# Editing an antibody Fv against a DsrE family protein

How do you hold a protein surface that is both greasy and charged? Our target, a DsrE family protein from unclassified Thermoplasmatales, offers helices where methionine, valine and alanine lie beside glutamate, lysine and arginine. A binder has to cover the hydrocarbon without stranding a charge.

Here is the target: MTGRALIIISSGEEAREKAMTGIMYAVNAKKNNWLDDVRLMFFGPSEKLILSEDEEIRNSMEAIRKAGLVPTACKAIARNEDIEPKLIKNGVNVEFVGTTISNLIREGYSVLTF

And here is the starting Fv: VH: QVQLQESGPGLVKPSETLSLTCSVSGGLSKFMLATWIRQPPGKGLEWVGYIIPQLFPDYNPSLKSRITISVAPSKNHFSLELTSMTAADTAVYYCARSSSSQPSAFGYWGQGTLVTVSS VL: DIVMTQSPVSLPVTPGEPASISCNSSQSLLDPFGQTRLDWYLQKPGQSPKLMIYLASNRFFGVPDRFSGSGSGTDFTLKISRVEAEDVGVYYCMQDLRDHDTFGPGTRVDIK

In silico complex, binder last:
């Protein structure tokens, strides 16, 4: 039995601690091989949160990079908020995520949302 | 203003465990990179390992079996334990922290503390 | 692990003259996002190291503009356009590409 998770971070500044908890889990699970695969996605208000200049946010994005995670964000939201270039500059893969999420579910990924 | 200060014994007997603490006056956030670096007398810098609070630490592979790096129970401290000390572990031990403007680089350093392993 | 080397081991300098220090890595330091994960530190006599250059070419806060970094892939250079007496010390390159950091062996810069 393979353990594979898709971690979706939706919470933005309005629920910062919830977003940070999701990031903490994804990074720890990846670093310690708790699962066979970990996928990280920013889908919703979190797409703006991760662009904050706040020290905690900057450090959390670096922790994601050092763990070897390449997060994905939704292109539709990124375009609507005019933040797509900033997300790419911050190491976030930007794509239309509806089919990505659905395909991972069909592949048997467990989905956790934060 | 961020200031780091190492504390711990300056002399350790062979085979015993070194315990050092670093206090960080500017604080440690959940994802701030906190690191230990050592320098044997007359030699270069060696990365020992780091911890990002809330996450598991990463260690220098050559030392991994002997290291524990942790955040102290009181906020704003992180610690190093290095077991089975030998003369080869005699060094100045530095703690360091990343800066918010460049989180991957060590922008803040302690003054260093010399640890001597008596033979 | 990524092995870092530096040359020269010792670099005697005359104040006012340029100086150049090389650093080489055993593998590319280019991360998946196009950033070169190479930093430079200076340790002045009797002092703790201090950050000079990050991401190969960016000067850290307070570092004079006579210092510049360059290079990509596996070959890196730190240049001082006009050496001053305060620039003496040991220069270390460091890579932080992934979860294991490594320092180069250091280049000692001294006045002739």
């Amino acid at each position: 039995m393979t353990g594979r998770a898709l971690i979706i971070i939706s919470s933005g500044e309005e629920a910062r601690e919830k977003a940070m908890t999701g990031i903490m889990y994804a990074v720890n699970a990846k670093k310690n091989n708790w699962l066979d695969d970990v996928r990280l996605m920013f889908f919703g208000p979190s797409e703006k949160l991760i662009l904050s200049e706040d020290e905690e946010i900057r450090n959390s994005m670096e922790a994601i990079r050092k763990a070897g995670l390449v997060p994905t964000a939704c292109k539709a939201i990124a375009r609507n908020e005019d933040i797509e270039p900033k997300l790419i500059k911050n190491g976030v893969n930007v794509e239309f995520v509806g089919t990505t999420i659905s395909n991972l579910i069909r592949e048997g990924y467990s989905v956790l949302t934060f | 203003q961020v200031q780091l200060q190492e504390s711990g014994p300056g002399l350790v007997k062979p085979s015993e465990t070194l315990s050092l603490t670093c206090s960080v006056s500017g604080g440690l956030s959940k994802f701030m990179l906190a690191t230990w670096i050592r320098q044997p007398p007359g030699k270069g810098l060696e990365w020992v390992g780091y911890i990002i609070p809330q996450l598991f630490p990463d260690y220098n592979p050559s030392l991994k079996s002997r290291i524990t790096i942790s955040v102290a129970p009181s906020k704003n401290h992180f610690s190093l334990e290095l077991t089975s000390m030998t003369a080869a572990d005699t060094a100045v031990y530095y703690c360091a922290r990343s800066s918010s403007s460049q989180p991957s680089a060590f922008g803040y350093w302690g003054q260093g503390t010399l640890v001597t392993v008596s033979s | 692990d990524i092995v870092m080397t530096q040359s020269p081991v010792s670099l005697p300098v005359t104040p006012g003259e340029p100086a150049s220090i090389s650093c080489n890595s055993s593998q590319s330091l280019l991360d998946p996002f196009g950033q070169t994960r190479l930093d430079w530190y200076l340790q002045k006599p009797g002092q703790s190291p201090k950050l000079m250059i990050y991401l190969a070419s960016n000067r850290f806060f307070g570092v004079p503009d006579r210092f510049s970094g360059s290079g990509s892939g596996t070959d890196f250079t730190l240049k001082i356009s006009r050496v001053e007496a305060e620039d003496v010390g040991v220069y270390y390159c460091m890579q932080d590409l992934r979860d294991h950091d490594t320092f180069g062996p250091g280049t000692r810069v001294d006045i002739k």

Every structure and outcome here is computed, so real binding may differ. Binder residues are marked HC for heavy chain or LC for light chain, numbered sequentially along each; unmarked residues belong to the target. We compare each mutant with the best design so far, the reference.

## HC L55F and LC D99A

HC L55F with LC D99A is a predicted gain for binding. In CDR-H2, HC Leu55 touches Met24, Val27 and Asn28; phenylalanine gives up Asn28 and reaches Ile23 and Ala63, plausibly filling a hydrophobic patch better. LC position 99 in CDR-L3 only grazes Lys66, before and after. The edits share the credit, and both carry forward.

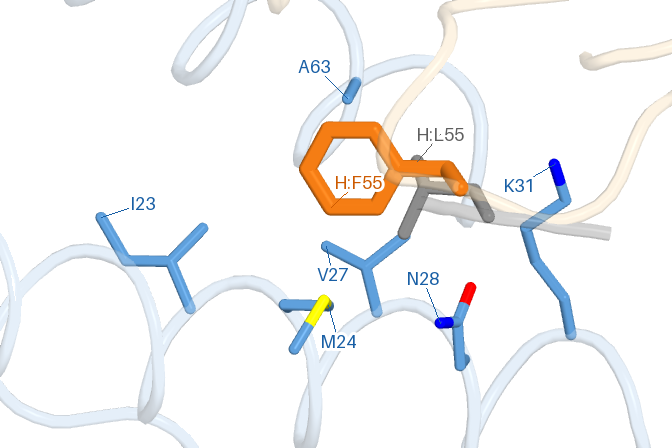
HC L55F near Ile23, Met24, Val27 and Ala63, with the old side chain gray, the new one orange and target residues blue. The close-ups each come from a single predicted structure, whose polar contacts are dashed; only those that persist from model to model count as bonds in the text.

## HC I52F and LC R98G

Taken together, HC I52F and LC R98G may well bind the target more tightly than the reference, the prediction says. HC Ile52 in CDR-H2 touches Ala63, while the larger ring also covers Asn59, Glu62 and Lys66. LC Gly98 keeps the backbone hydrogen bond to Lys66 and removes a positive charge near that lysine. Either edit could help, and we keep both.

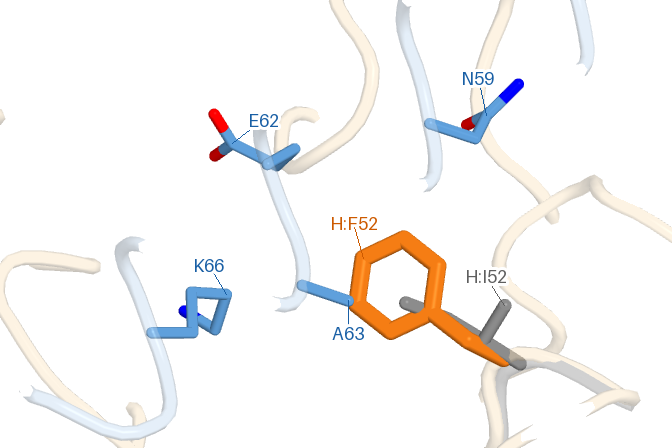
HC I52F beside Asn59, Glu62, Ala63 and Lys66.

## HC F31S and HC S104F

For HC F31S with HC S104F, predicted binding is lower. In CDR-H1, HC Ser31 still touches Glu56 and adds a backbone hydrogen bond to Asn59. In CDR-H3, HC Phe104 stays against Glu62 but cannot replace the serine's hydrogen bond, perhaps leaving that carboxylate poorly satisfied. The reference stands.

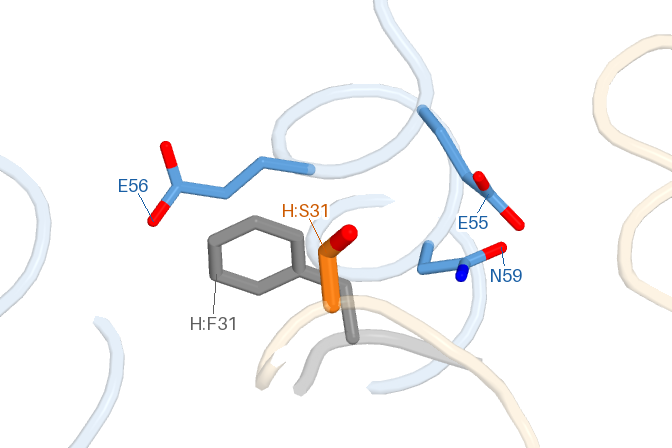
HC F31S near Glu55, Glu56 and Asn59.

## LC R37K and LC G98S

If we engineer in LC R37K and LC G98S, the target is expected to find a looser partner. In CDR-L1, lysine reproduces the arginine's salt bridge to Glu62 and its uneasy closeness to Arg65. LC Ser98 loses the backbone hydrogen bond to Lys66, so the loop may sit differently. We drop both.

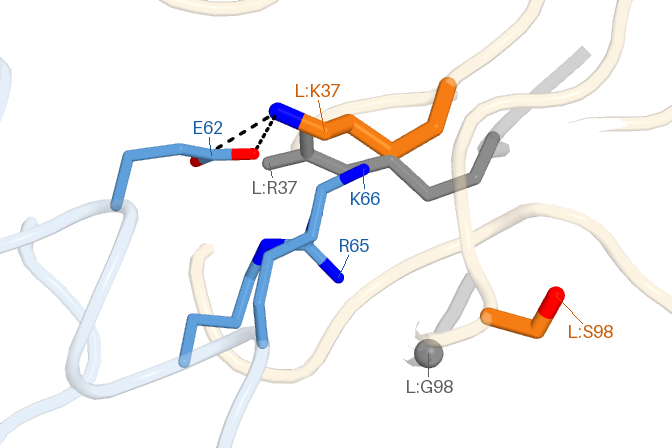
LC R37K and LC G98S with Glu62, Arg65 and Lys66.

## HC P57T and HC S100A

We check HC P57T and HC S100A in silico, and they look like an upgrade. HC position 57 in CDR-H2 just brushes Lys31 either way. In CDR-H3, HC Ser100 hardly reaches Glu55, whereas alanine nestles against Glu55 and Arg58, probably along their hydrocarbon stems. Meanwhile, HC Phe56 trades its backbone hydrogen bonds for contact with Val27 and Lys31, and the HC Leu33 backbone bonds to Asn59. This mutant becomes the reference.

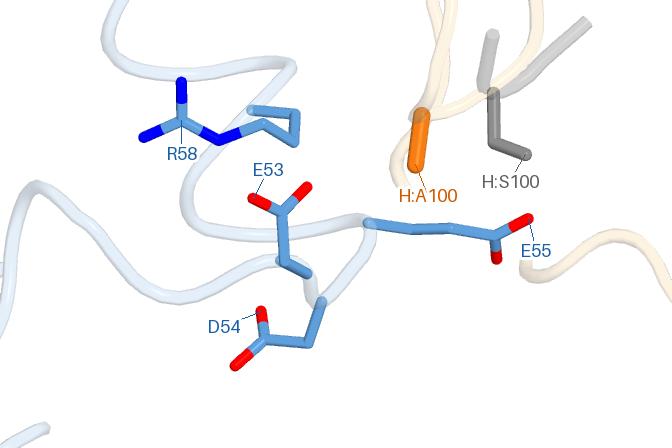
HC S100A near Glu55 and Arg58.

## LC F33Y and LC R37Q

LC F33Y with LC R37Q is predicted to be binding-neutral. LC Phe33 in CDR-L1 lies on Val70, Gly91 and Val92; tyrosine swaps Val92 for Arg65 and hydrogen-bonds to the Leu69 backbone. LC Gln37 replaces charge repulsion with a hydrogen bond to Arg65. These new bonds may only repay the cost of displacing water, and the reference stays.

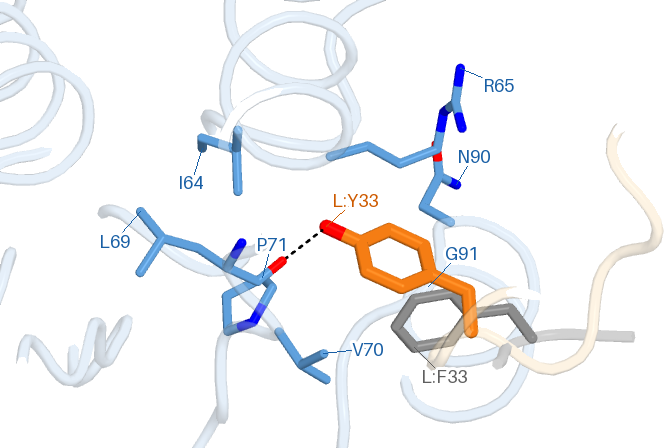
LC F33Y among Arg65, Leu69, Val70 and Gly91.

## HC F52M and HC F56S

The HC F52M, HC F56S mutant is expected to bind far less tightly than the reference. HC Met52 keeps Glu62 and Ala63 but loses Lys66. HC Phe56 spans Val27, Lys31, Ala63 and Lys66, while serine offers just a hydrogen bond to Lys31. Removing both rings probably uncovers too much nonpolar surface, and we keep them.

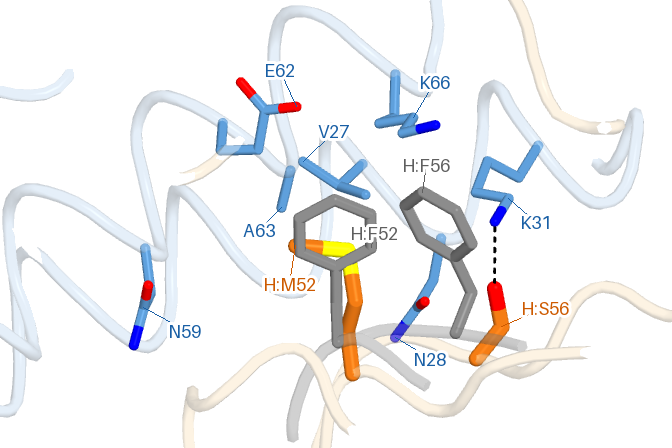
HC F56S and HC F52M near Val27, Lys31, Ala63 and Lys66.

## HC F31W and HC D58K

For HC F31W with HC D58K, computed binding is much lower. HC Trp31 gains Met20 and a hydrogen bond to Glu56, but loses the backbone bond to Asn59. In CDR-H2, HC Lys58 turns the aspartate's salt bridge with Lys31 into repulsion, the likelier culprit. Neither edit survives.

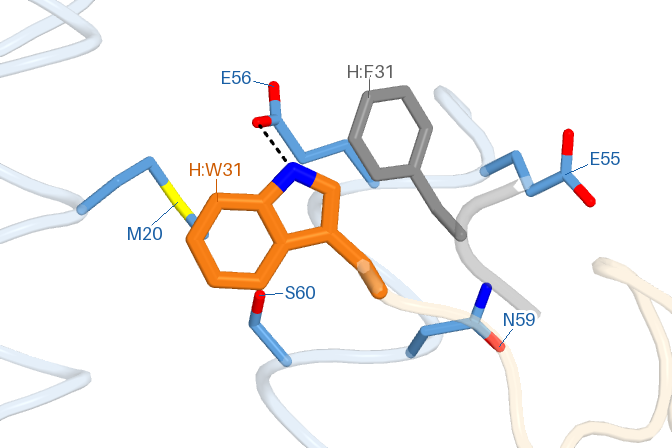
HC F31W near Met20, Glu56 and Asn59.

## HC F55W and LC G98S

With HC F55W and LC G98S built in, the target should find a far looser partner, by prediction. Tryptophan keeps the phenylalanine's neighbors, adds Met20 and hydrogen-bonds to Asn59, while LC Ser98 lets go of Lys66. But HC Ser29 and HC Met32 lose Glu55, so the bigger ring may be displacing CDR-H1. The reference holds.

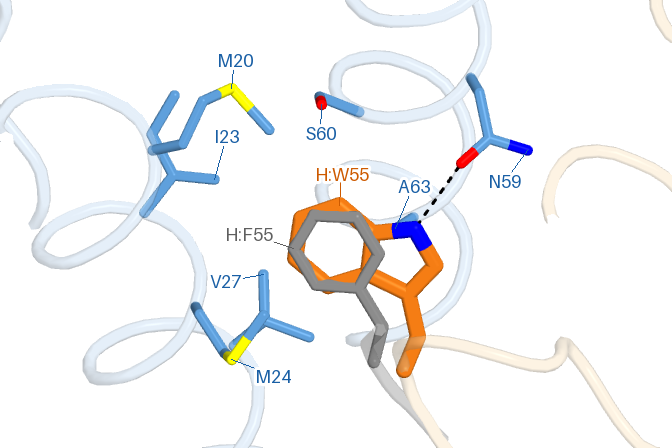
HC F55W among Met20, Ile23, Met24, Val27 and Asn59.

## HC A100T and LC G98S

In silico, HC A100T with LC G98S looks like a downgrade. Threonine only skims Glu53, Glu55 and Arg58, perhaps too polar or branched for alanine's seat. LC Ser98 keeps the backbone bond to Lys66 this time, so losing that bond cannot explain every setback involving this serine. We discard both.

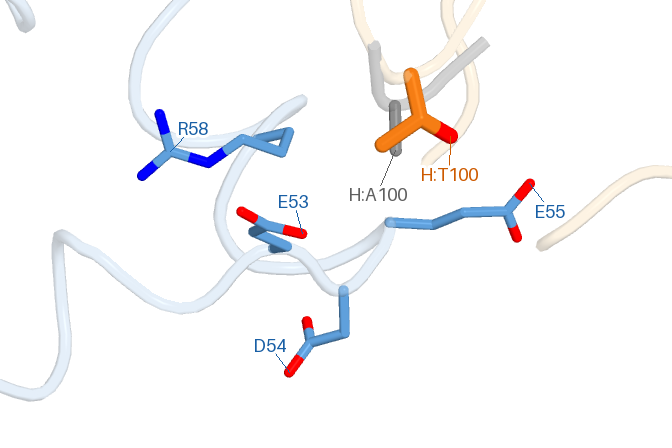
HC A100T near Glu53, Glu55 and Arg58.

## HC S104A and LC D96N

HC S104A with LC D96N is neutral for predicted binding. Alanine touches Glu62 as serine does. In CDR-L3, LC Asn96 keeps the backbone bonds to Arg65 and Lys66, shedding both a salt bridge to Arg65 and repulsion from Glu62. Those changes may cancel, and the reference is unchanged.

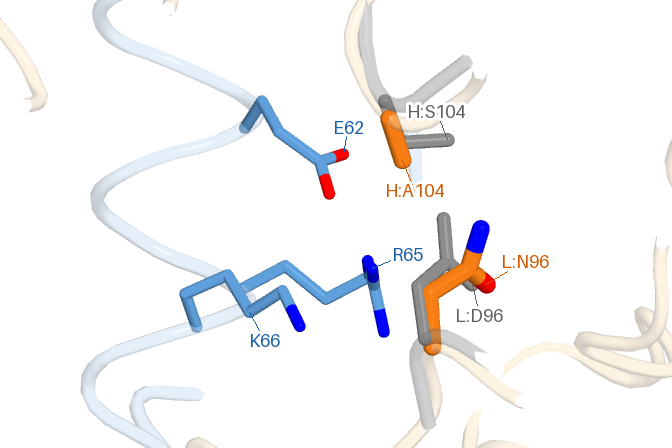
LC D96N and HC S104A beside Glu62, Arg65 and Lys66.

## HC F55L and HC F56I

Together, HC F55L and HC F56I are predicted to bind much more weakly than the reference. HC Leu55 loses Ile23, though its backbone bonds to Asn28, and HC Ile56 loses Ala63. Both remain hydrophobic, which suggests that the reach and flat shape of the rings matter. The phenylalanines stay.

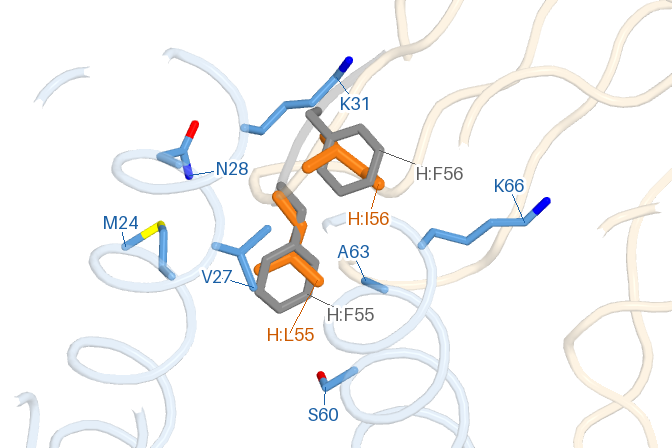
HC F55L and HC F56I near Met24, Val27, Asn28, Lys31 and Ala63.

## HC D58H and LC A99S

For HC D58H with LC A99S, modelled binding is sharply lower. Histidine touches Lys31 and hydrogen-bonds to it, but the salt bridge is gone. LC Ser99 loses alanine's faint contact with Lys31 and Lys66. As with lysine at HC 58, the missing negative charge is a plausible cause. We keep neither.

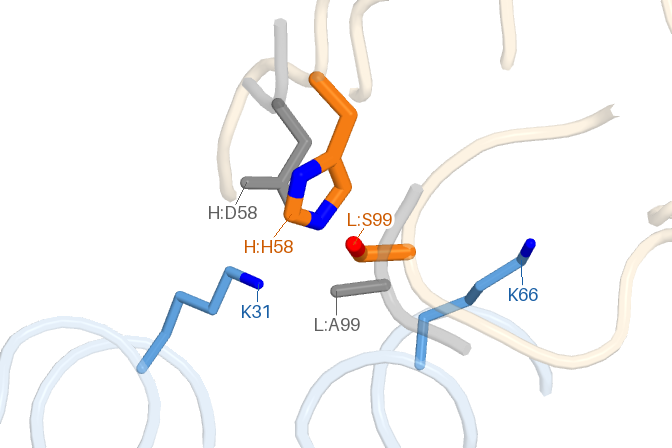
HC D58H and LC A99S with Lys31 and Lys66.

## LC R37Q and LC D101Q

Put in LC R37Q and LC D101Q, and we predict a much looser partner for the target. LC Gln37 still touches Arg65, without the repulsion. In CDR-L3, LC Gln101 reduces the aspartate's salt bridge with Lys66 to a glancing contact. Since LC R37Q appears earlier in a neutral pair, suspicion falls on LC D101Q. The reference stands.

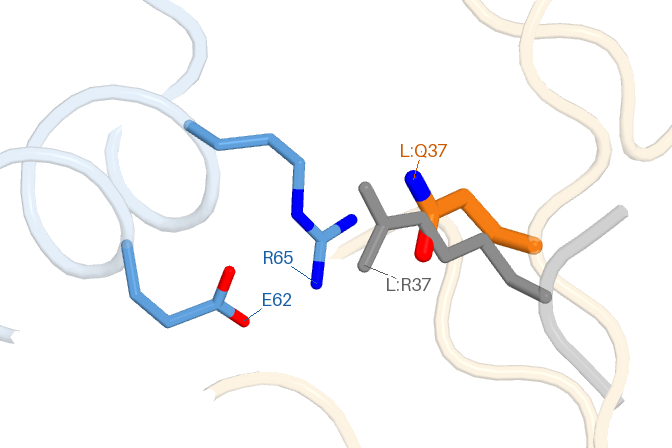
LC R37Q beside Glu62 and Arg65.

## HC S104Y and LC A99I

Checked computationally, HC S104Y with LC A99I looks like a downgrade. Tyrosine meets Glu62 as serine does, and isoleucine stays as peripheral to Lys31 and Lys66 as alanine, so their own contacts explain little. Nearby, HC Pro103 loses Glu62, hinting at crowding. We set both aside.

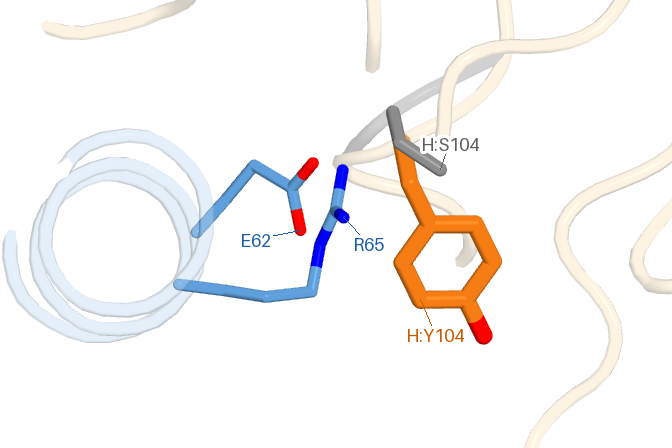
HC S104Y near Glu62 and Arg65.

## HC L33F and HC D58K

HC L33F with HC D58K is a large predicted loss for binding. In CDR-H1, HC Phe33 gives up the backbone bond to Asn59 and takes over Glu62 and Lys66 from HC Phe52, so the rings seem to compete. HC Lys58 again sets a positive charge beside Lys31. Neither edit carries forward.

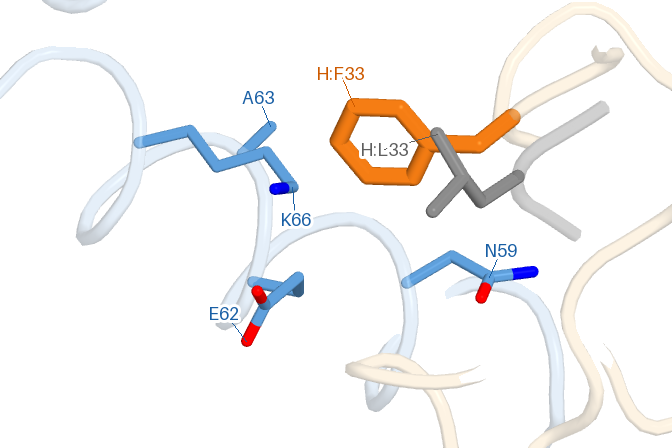
HC L33F beside Asn59, Glu62, Ala63 and Lys66.

## The final design

Our best design carries HC I52F, L55F, P57T and S100A with LC R98G and D99A. It is predicted to bind far better than the start, with a confidently modelled interface.

Here is its sequence: VH: QVQLQESGPGLVKPSETLSLTCSVSGGLSKFMLATWIRQPPGKGLEWVGYIFPQFFTDYNPSLKSRITISVAPSKNHFSLELTSMTAADTAVYYCARSSASQPSAFGYWGQGTLVTVSS VL: DIVMTQSPVSLPVTPGEPASISCNSSQSLLDPFGQTRLDWYLQKPGQSPKLMIYLASNRFFGVPDRFSGSGSGTDFTLKISRVEAEDVGVYYCMQDLGAHDTFGPGTRVDIK

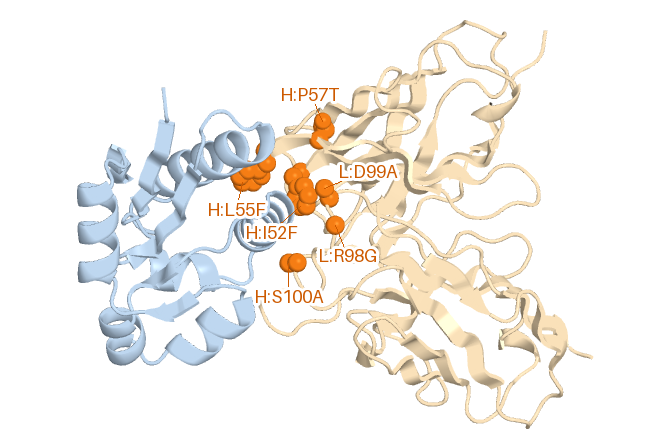
The final complex, target pale blue and binder pale orange, with side chains that differ from the start as orange spheres.

## What this target wants

The predictions favor phenylalanines at HC 52, 55 and 56, meeting around Ala63 and covering Ile23, Met24, Val27 and the stem of Lys66. They favor aspartates at HC 58 and LC 101, paired with Lys31 and Lys66. Small residues suit the surroundings: alanine at HC 100, serine or alanine at HC 104, and glycine at LC 98. CDR-H1 does best holding Glu55 and Asn59, while LC 33, 37 and 96 appear to tolerate some polar substitutions.

Because the edits come in pairs, each preference is an inference. Still, the predictions argue against shrinking the CDR-H2 rings, removing either lysine's acidic partner, or adding bulk at HC 33, 55 or 104, even when it brings new contacts.